The target is a YdhG-like domain-containing protein from Streptococcus.

Target sequence: MKENKNAVTAYIAARPESHQQQLESLRNLIVSQLPDSVIEGMAWSMPSYWEKTYLIHFQDYSNHMNLYIGPEAVDHFSTIYANLRFSKRGIKLTYEESLPQEEIKAMLKWLYDTYAQ

Starting nanobody, numbered sequentially along the chain: QVQLQESGGGLVQPGGSLRLSCAASGFTFSELIMRWYRQAPGEEREFVAFIAPGGGRTNYADSVKGRFTISRDNGKNTLYLQMNSLKPEDTAVYFCVASPAGFFESWGQGTQVTVSS

Modelled complex:
């Protein structure tokens, strides 16, 4: 994947204004927690983070966002964080609630240690 | 997008060995998380093994640990499953599964493994 930070900025700017603060907060959290070697860009029309493979993506929807972490991460963390809304491949995050920051930080470390190998 | 073709299945006696192969095309193989799943008649698909894109991390279902070895040759775009000490309960259709980030997956058609006296 090629680095394209401007495309991620444009993606967020094109979302409903009421979503943009949470999307940017999620983006900043991801960027701050992953090593500088991780590439930010767009894949499958989603903001995407890559080192050796794709580690994590997020996507905006009408009333929520999804954070895609993959089925291995879901299997691991769904037994730990019962209060999060897990699907087969990720978690559903609402715009009405604060981001689960400590949980997302733990997921980011696990994703890097597991997939960037 | 990703096309997967398994081979190497067959009939084998208990205690025997078999090596499955999966040829991949249609994506950059070295960026794929690769997995083996299996499905016995009347059962749901069951996770068998996982390997990171560079081959630096593997994981196994408890039922196959110590007997099965997942490996990959990124130069040949091929995934392998070495199955040793086979048991009748290993009888299943074995599927090669490819995912660029754990959120999108492509499945092969499967190869039959039958362990019987």
């Amino acid at each position: 994947m090629k680095e394209n930070k401007n495309a991620v900025t444009a993606y967020i700017a094109a979302r409903p204004e009421s979503h943009q603060q949470q999307l940017e907060s999620l983006r900043n959290l991801i960027v701050s927690q992953l090593p500088d070697s991780v590439i930010e860009g767009m894949a499958w029309s989603m903001p995407s983070y890559w080192e050796k493979t794709y580690l994590i993506h997020f996507q905006d929807y009408s009333n929520h966002m999804n954070l895609y972490i993959g089925p291995e991460a879901v299997d691991h963390f769904s037994t730990i964080y019962a209060n999060l809304r897990f699907s087969k491949r990720g978690i559903k995050l609402t715009y009405e609630e604060s981001l689960p920051q400590e949980e997302i930080k733990a997921m980011l470390k696990w994703l890097y240690d597991t997939y960037a190998q | 997008q990703v096309q997967l073709q398994e081979s190497g299945g067959g009939l084998v006696q208990p205690g025997g060995s078999l090596r499955l192969s999966c040829a991949a095309s249609g994506f950059t193989f070295s960026e794929l998380i690769m997995r083996w799943y299996r499905q016995a008649p009347g059962e749901e698909r069951e996770f068998v093994a996982f390997i990171a894109p560079g081959g630096g991390r593997t994981n196994y279902a408890d039922s196959v640990k110590g007997r099965f070895t997942i490996s990959r040759d990124n130069g040949k775009n091929t995934l392998y499953l070495q199955m040793n000490s086979l048991k009748p309960e290993d009888t299943a259709v074995y599927f090669c599964v490819a995912s660029p980030a754990g959120f999108f997956e492509s499945w092969g058609q499967g190869t039959q493994v039958t362990v019987s006296s």

Every structure and binding outcome here is a computed prediction, and nothing has been measured.

## Mutant 1

What does A101G do in the binder's CDR3?

Result: It gives a better predicted binder and becomes the baseline. Alanine rested against target Y54, whereas glycine only grazes Y54 and H57. Binder P100 and F103 lose contact with target Y54 and W44, respectively, but binder R57 gains a hydrogen bond to the target's D113 backbone. Removing the methyl group may let the binder settle differently.

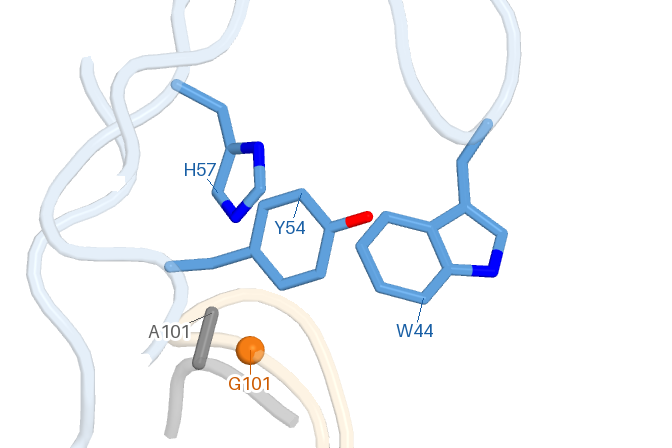
A101G near target W44, Y54 and H57, with the old side chain gray, the new one orange and target residues blue. Dashes in these pictures mark polar contacts in a single prediction; some don't hold up in repeat predictions, and the text doesn't count them.

## Mutant 2

How does G101N fare at the same position?

Result: This is a far poorer predicted binder. Asparagine restores contact with target Y54, but in CDR2, binder A52, G56 and R57 all lose contacts with target Q117. In this setting, a closer fit at CDR3 seems to come at the expense of CDR2.

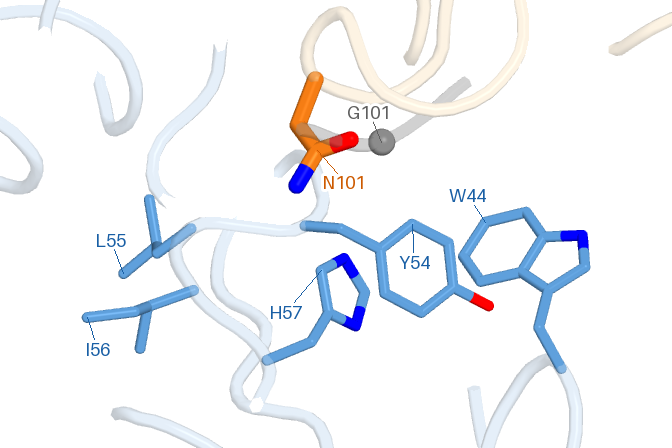
G101N with target W44, Y54, L55, I56 and H57.

## Mutant 3

What happens with F103M in CDR3?

Result: Predicted binding is about the same, so F103 stays. Methionine gives up the ring's contact with target M46 but still meets Y68 and keeps the backbone hydrogen bond to R89. Binder P100 adds a backbone bond with target Y54. A flexible hydrophobic side chain apparently serves here too.

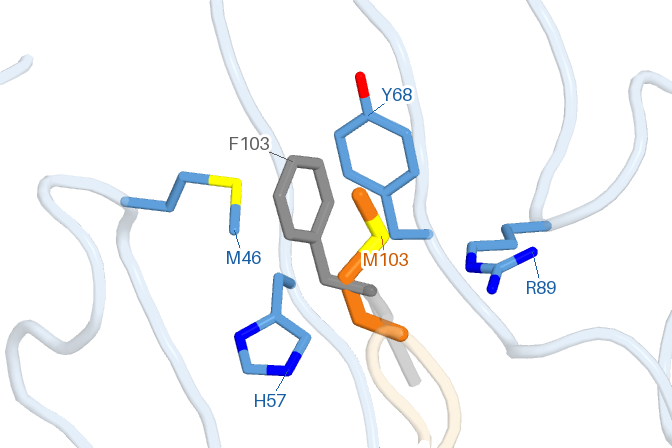
F103M with target M46, H57, Y68 and R89.

## Mutant 4

What is the effect of G54A in CDR2?

Result: The mutant is neither a better nor a poorer predicted binder, and is not kept. Glycine and alanine both hydrogen-bond to target Q117 from backbone to backbone, an interaction that needs no particular side chain.

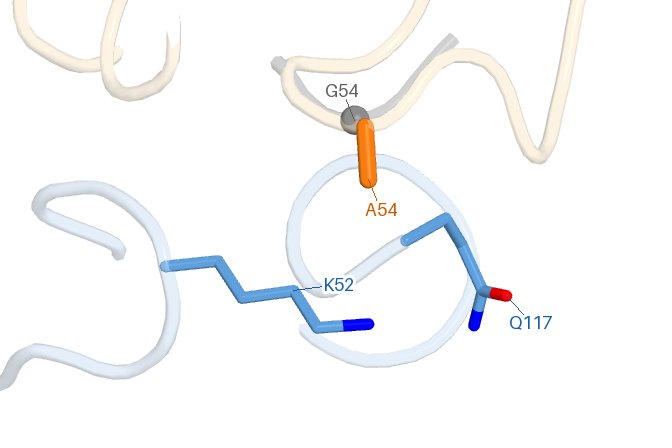
G54A beside target K52 and Q117.

## Mutant 5

How does the design respond to R35S in CDR1?

Result: It becomes a far poorer predicted binder, with no reliably modelled complex. Arginine lay against target E72 and formed a salt bridge with it. Serine is short and uncharged, so losing that pairing is the likely cause.

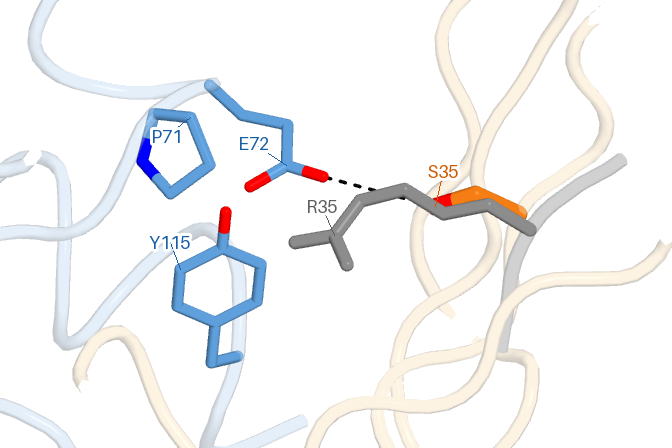
R35S with target P71, E72 and Y115.

## Mutant 6

What comes of P53F in CDR2?

Result: A far poorer predicted binder emerges, and its position on the target is uncertain. Proline sat against target T53. Phenylalanine is much bulkier and lacks proline's backbone constraint, so it may crowd the site or reshape the loop.

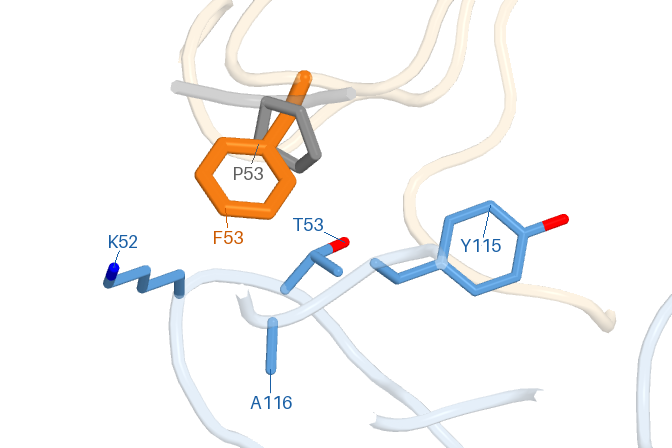
P53F with target K52, T53, Y115 and A116.

## Mutant 7

What does G56E do in CDR2?

Result: It makes a poorer predicted binder. Glycine shared a backbone hydrogen bond with target Q117, while glutamate loses that bond and only brushes the residue. The loop may need glycine's flexibility to hold this arrangement.

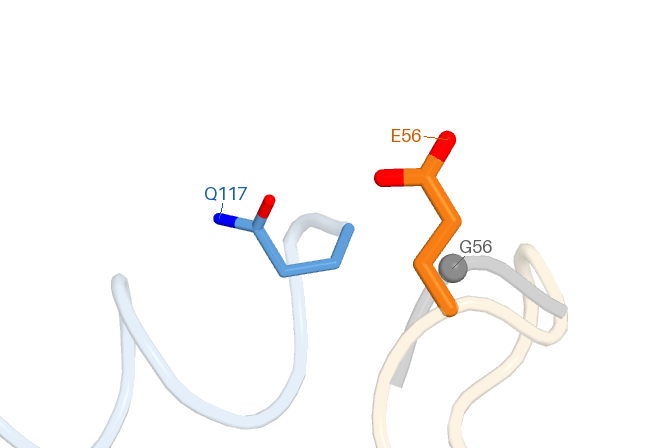
G56E beside target Q117.

## Mutant 8

How does F104W fare in CDR3?

Result: Predicted binding is essentially unchanged, and F104 is retained. Either ring leans on target W44, and binder P100 gains a backbone hydrogen bond with target Y54. The larger aromatic appears to fit without offering an advantage.

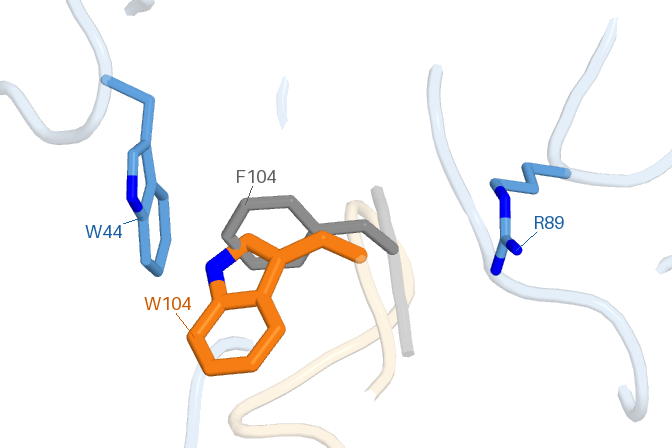
F104W with target W44 and R89.

## Mutant 9

What happens with P53Y in CDR2?

Result: This mutant is a far poorer predicted binder and cannot be placed on the target with confidence. Tyrosine fares like phenylalanine despite its hydroxyl group. Both results suggest that a compact, rigid residue suits the spot against target T53.

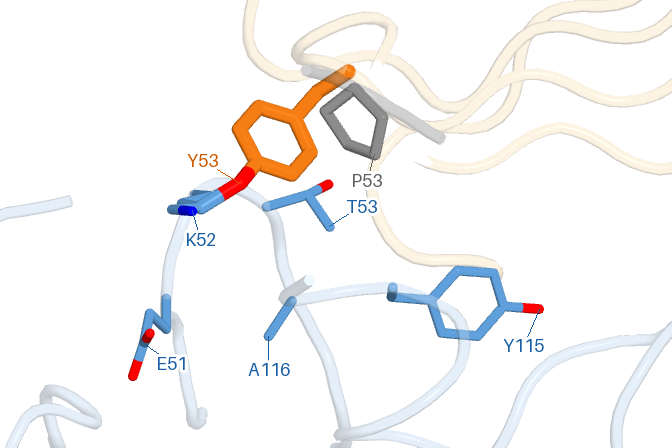
P53Y with target E51, K52, T53, Y115 and A116.

## Mutant 10

What does E31R + A52I do across CDR1 and CDR2?

Result: The pair yields a far poorer predicted binder, without a dependable model of the complex. In the baseline, binder E31 lies against target W50 and bonds through its backbone to T53, while binder A52 touches target Q117. One mutation reverses a charge and the other adds bulk, and this mutant alone cannot separate their effects.

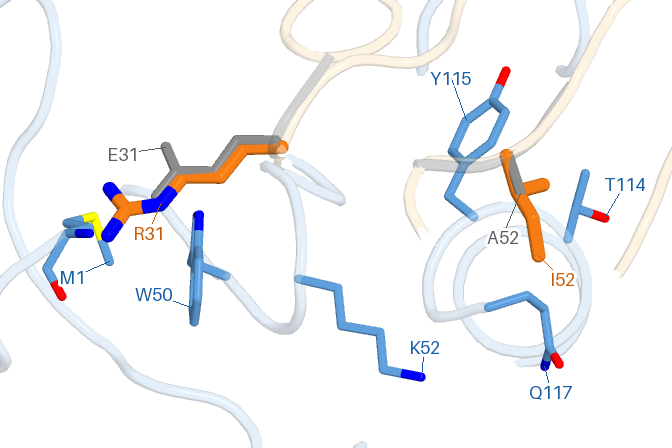
E31R + A52I laid onto the earlier design's pose, with target M1, W50, K52, T114, Y115 and Q117.

## Mutant 11

And what about A52I alone?

Result: It is a better predicted binder, and the baseline now carries A101G + A52I. Alanine touched target Q117, whereas isoleucine lies against target K52 and T53, whose carbon atoms plausibly suit a branched hydrophobic side chain. Binder G54 and G56 lose their backbone bonds to target Q117. Binder E31 trades its bond to target T53 for one to Y54, and binder R35 and F50 gain contact with target P71 and E72, respectively. This points to E31R, alone or in combination, as the previous mutant's problem.

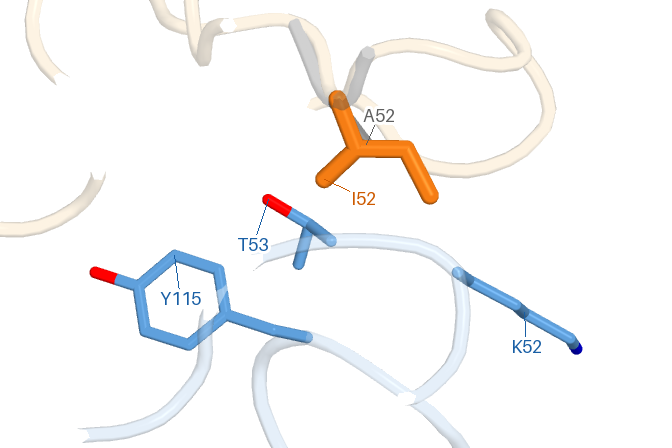
A52I with the old binder laid onto the new pose, near target K52, T53 and Y115.

## Mutant 12

What is the effect of G102Y in CDR3?

Result: Tyrosine makes this a far poorer predicted binder. Glycine only skimmed target Y68, G70 and R89. The new residue bonds to the target's Y54 backbone and presses against Y54 through H57 and Y68 through G70. However, binder P100 loses its hold on target Y54 and H57, and binder E31 loses its bond to target Y54. The ring probably makes room for itself by displacing useful interactions.

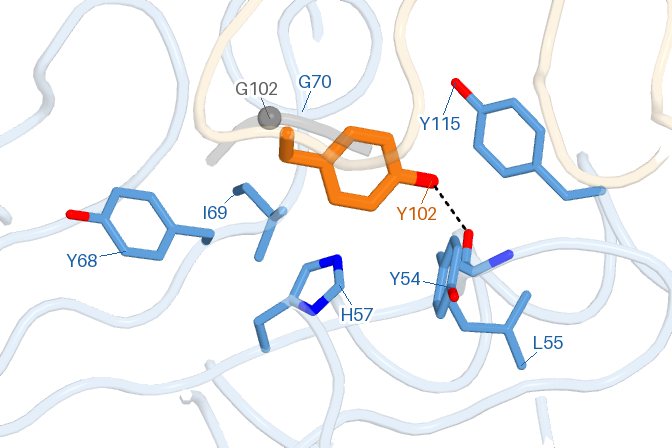
G102Y among target Y54, L55, H57, Y68, I69, G70 and Y115.

## Mutant 13

How does R57N + P100W, spanning CDR2 and CDR3, fare?

Result: Together they give a far poorer predicted binder. Arginine bonded to the backbones of target D113 and T114 and rested on Y115, but the shorter asparagine keeps only the T114 bond. Tryptophan retains proline's contact with target W44 while losing Y54 and the backbone bond to H57. Binder E31 and F104 also lose their links to target Y54 and W44, respectively. Either mutation could be responsible.

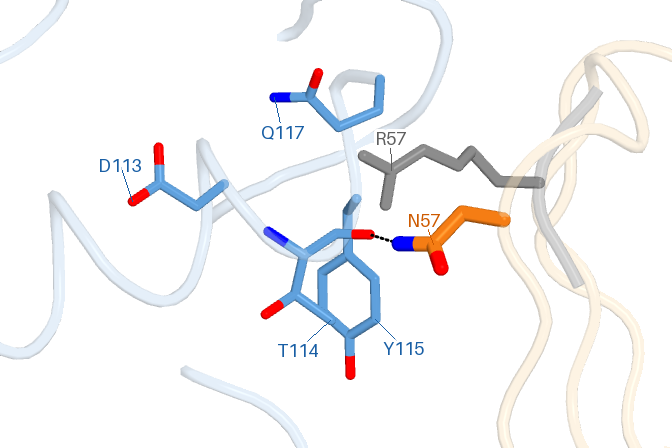
R57N with target D113, T114, Y115 and Q117.

## Mutant 14

What follows from E105D in CDR3?

Result: The mutant is a far poorer predicted binder. Glutamate only grazed target P71 in the baseline, while aspartate forms a salt bridge with target R89. Elsewhere, binder E31 switches its bond from target Y54 back to T53, and binder I52 and P53 lose contact with target T53 and W50, respectively. The binder may shift unfavorably, though the contacts do not clearly explain so large a drop.

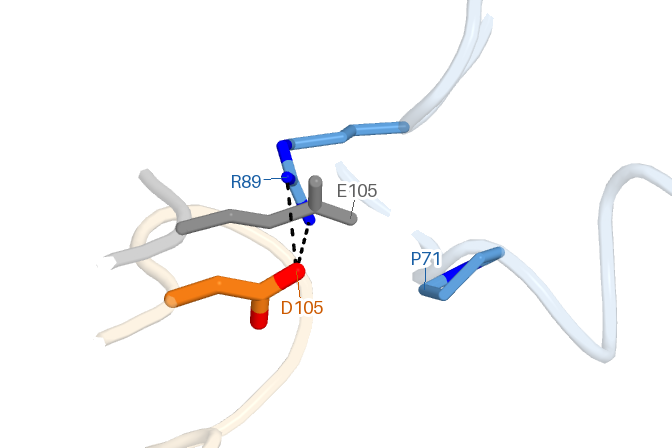
E105D with target P71 and R89.

## Mutant 15

What happens when R57K + G101N changes CDR2 and CDR3 together?

Result: This is a far better predicted binder, and both mutations join the baseline. Lysine keeps arginine's bond to the target's D113 backbone and adds one to the Q117 backbone, giving up T114 and Y115. Glycine had a backbone bond with target G70. Asparagine instead nestles against target Y54 and Y115, hydrogen-bonding to Y115 and to the backbones of Y54 and L55.

Its amide, both donor and acceptor, seems well matched to these polar groups. Yet G101N was unfavorable alongside binder A52 and R57, so its value probably depends on I52, K57 or both. Neither mutation is tested alone on this baseline, so neither can take sole credit.

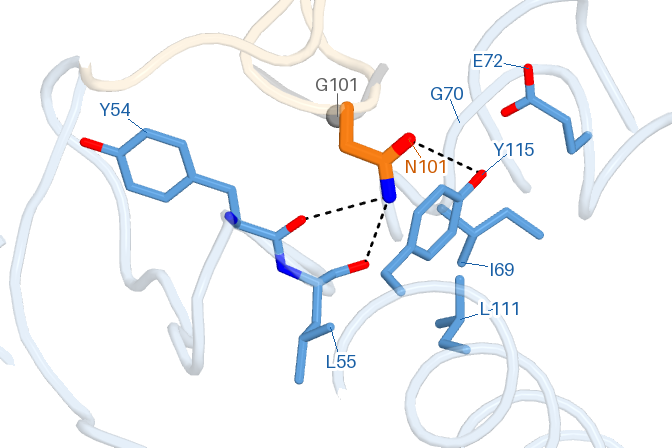
G101N with target Y54, L55, I69, G70, E72, L111 and Y115.

## Mutant 16

What does F50M do in CDR2?

Result: Methionine gives a poorer predicted binder, so F50 stays. The ring spanned target E72, T114 and Y115, while methionine reaches only Y115. Binder N101 gains a bond to the target's I69 backbone, but that apparently cannot replace the broad aromatic surface.

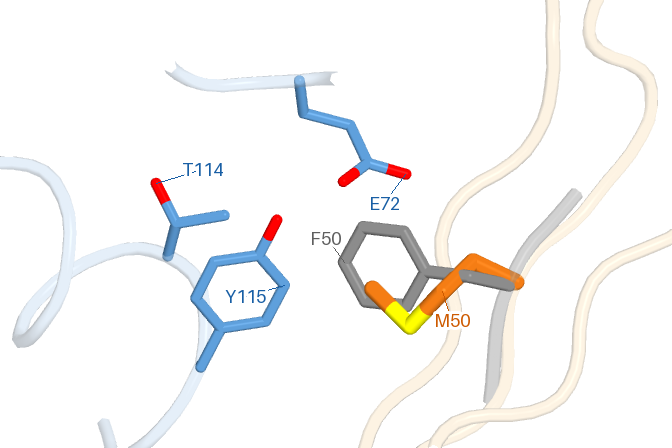
F50M with target E72, T114 and Y115.

## What the predictions favor

The best design overall is mutant 15, which differs from the start by A52I + R57K + A101N. It is a far better predicted binder than the starting nanobody, with a confidently modelled interface.

Final sequence: QVQLQESGGGLVQPGGSLRLSCAASGFTFSELIMRWYRQAPGEEREFVAFIIPGGGKTNYADSVKGRFTISRDNGKNTLYLQMNSLKPEDTAVYFCVASPNGFFESWGQGTQVTVSS

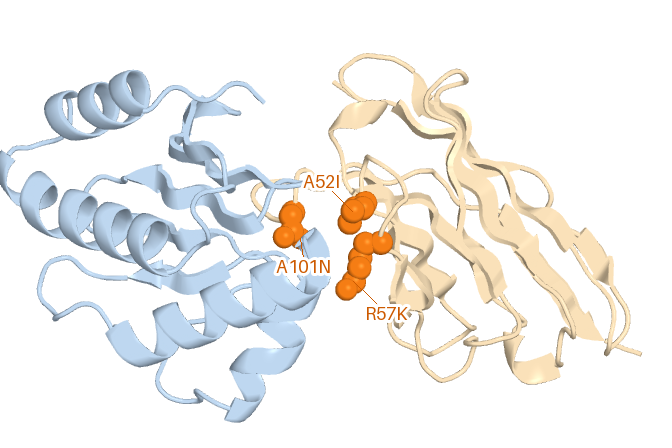
The whole final complex, with the target pale blue, the binder pale orange and side chains that differ from the start as orange spheres.

In CDR1, the predictions favor a long, positive side chain at binder position 35 to pair with target E72, and keeping binder E31 by target W50 and Y54. In CDR2, they favor aromatic F50 across target E72, T114 and Y115, branched I52 against target K52 and T53, and compact P53 against target W50 and T53.

Exposed target backbone offers hydrogen bonds, taken up by binder K57 at target D113 and Q117, and binder N101 at target Y54 and L55. These two are supported only together, in the presence of binder I52. Hydrophobic binder residues P100, F103 and F104 cover target W44, with methionine tolerated at 103 and tryptophan at 104 in an earlier baseline.

The substitutions to avoid in the binder are large rings at 53 or 102, serine at 35, methionine at 50, glutamate at 56, aspartate at 105, probably arginine at 31, and the pair R57N + P100W. Even an extra salt bridge or a broad new contact can accompany poorer predicted binding when other parts of the interface loosen.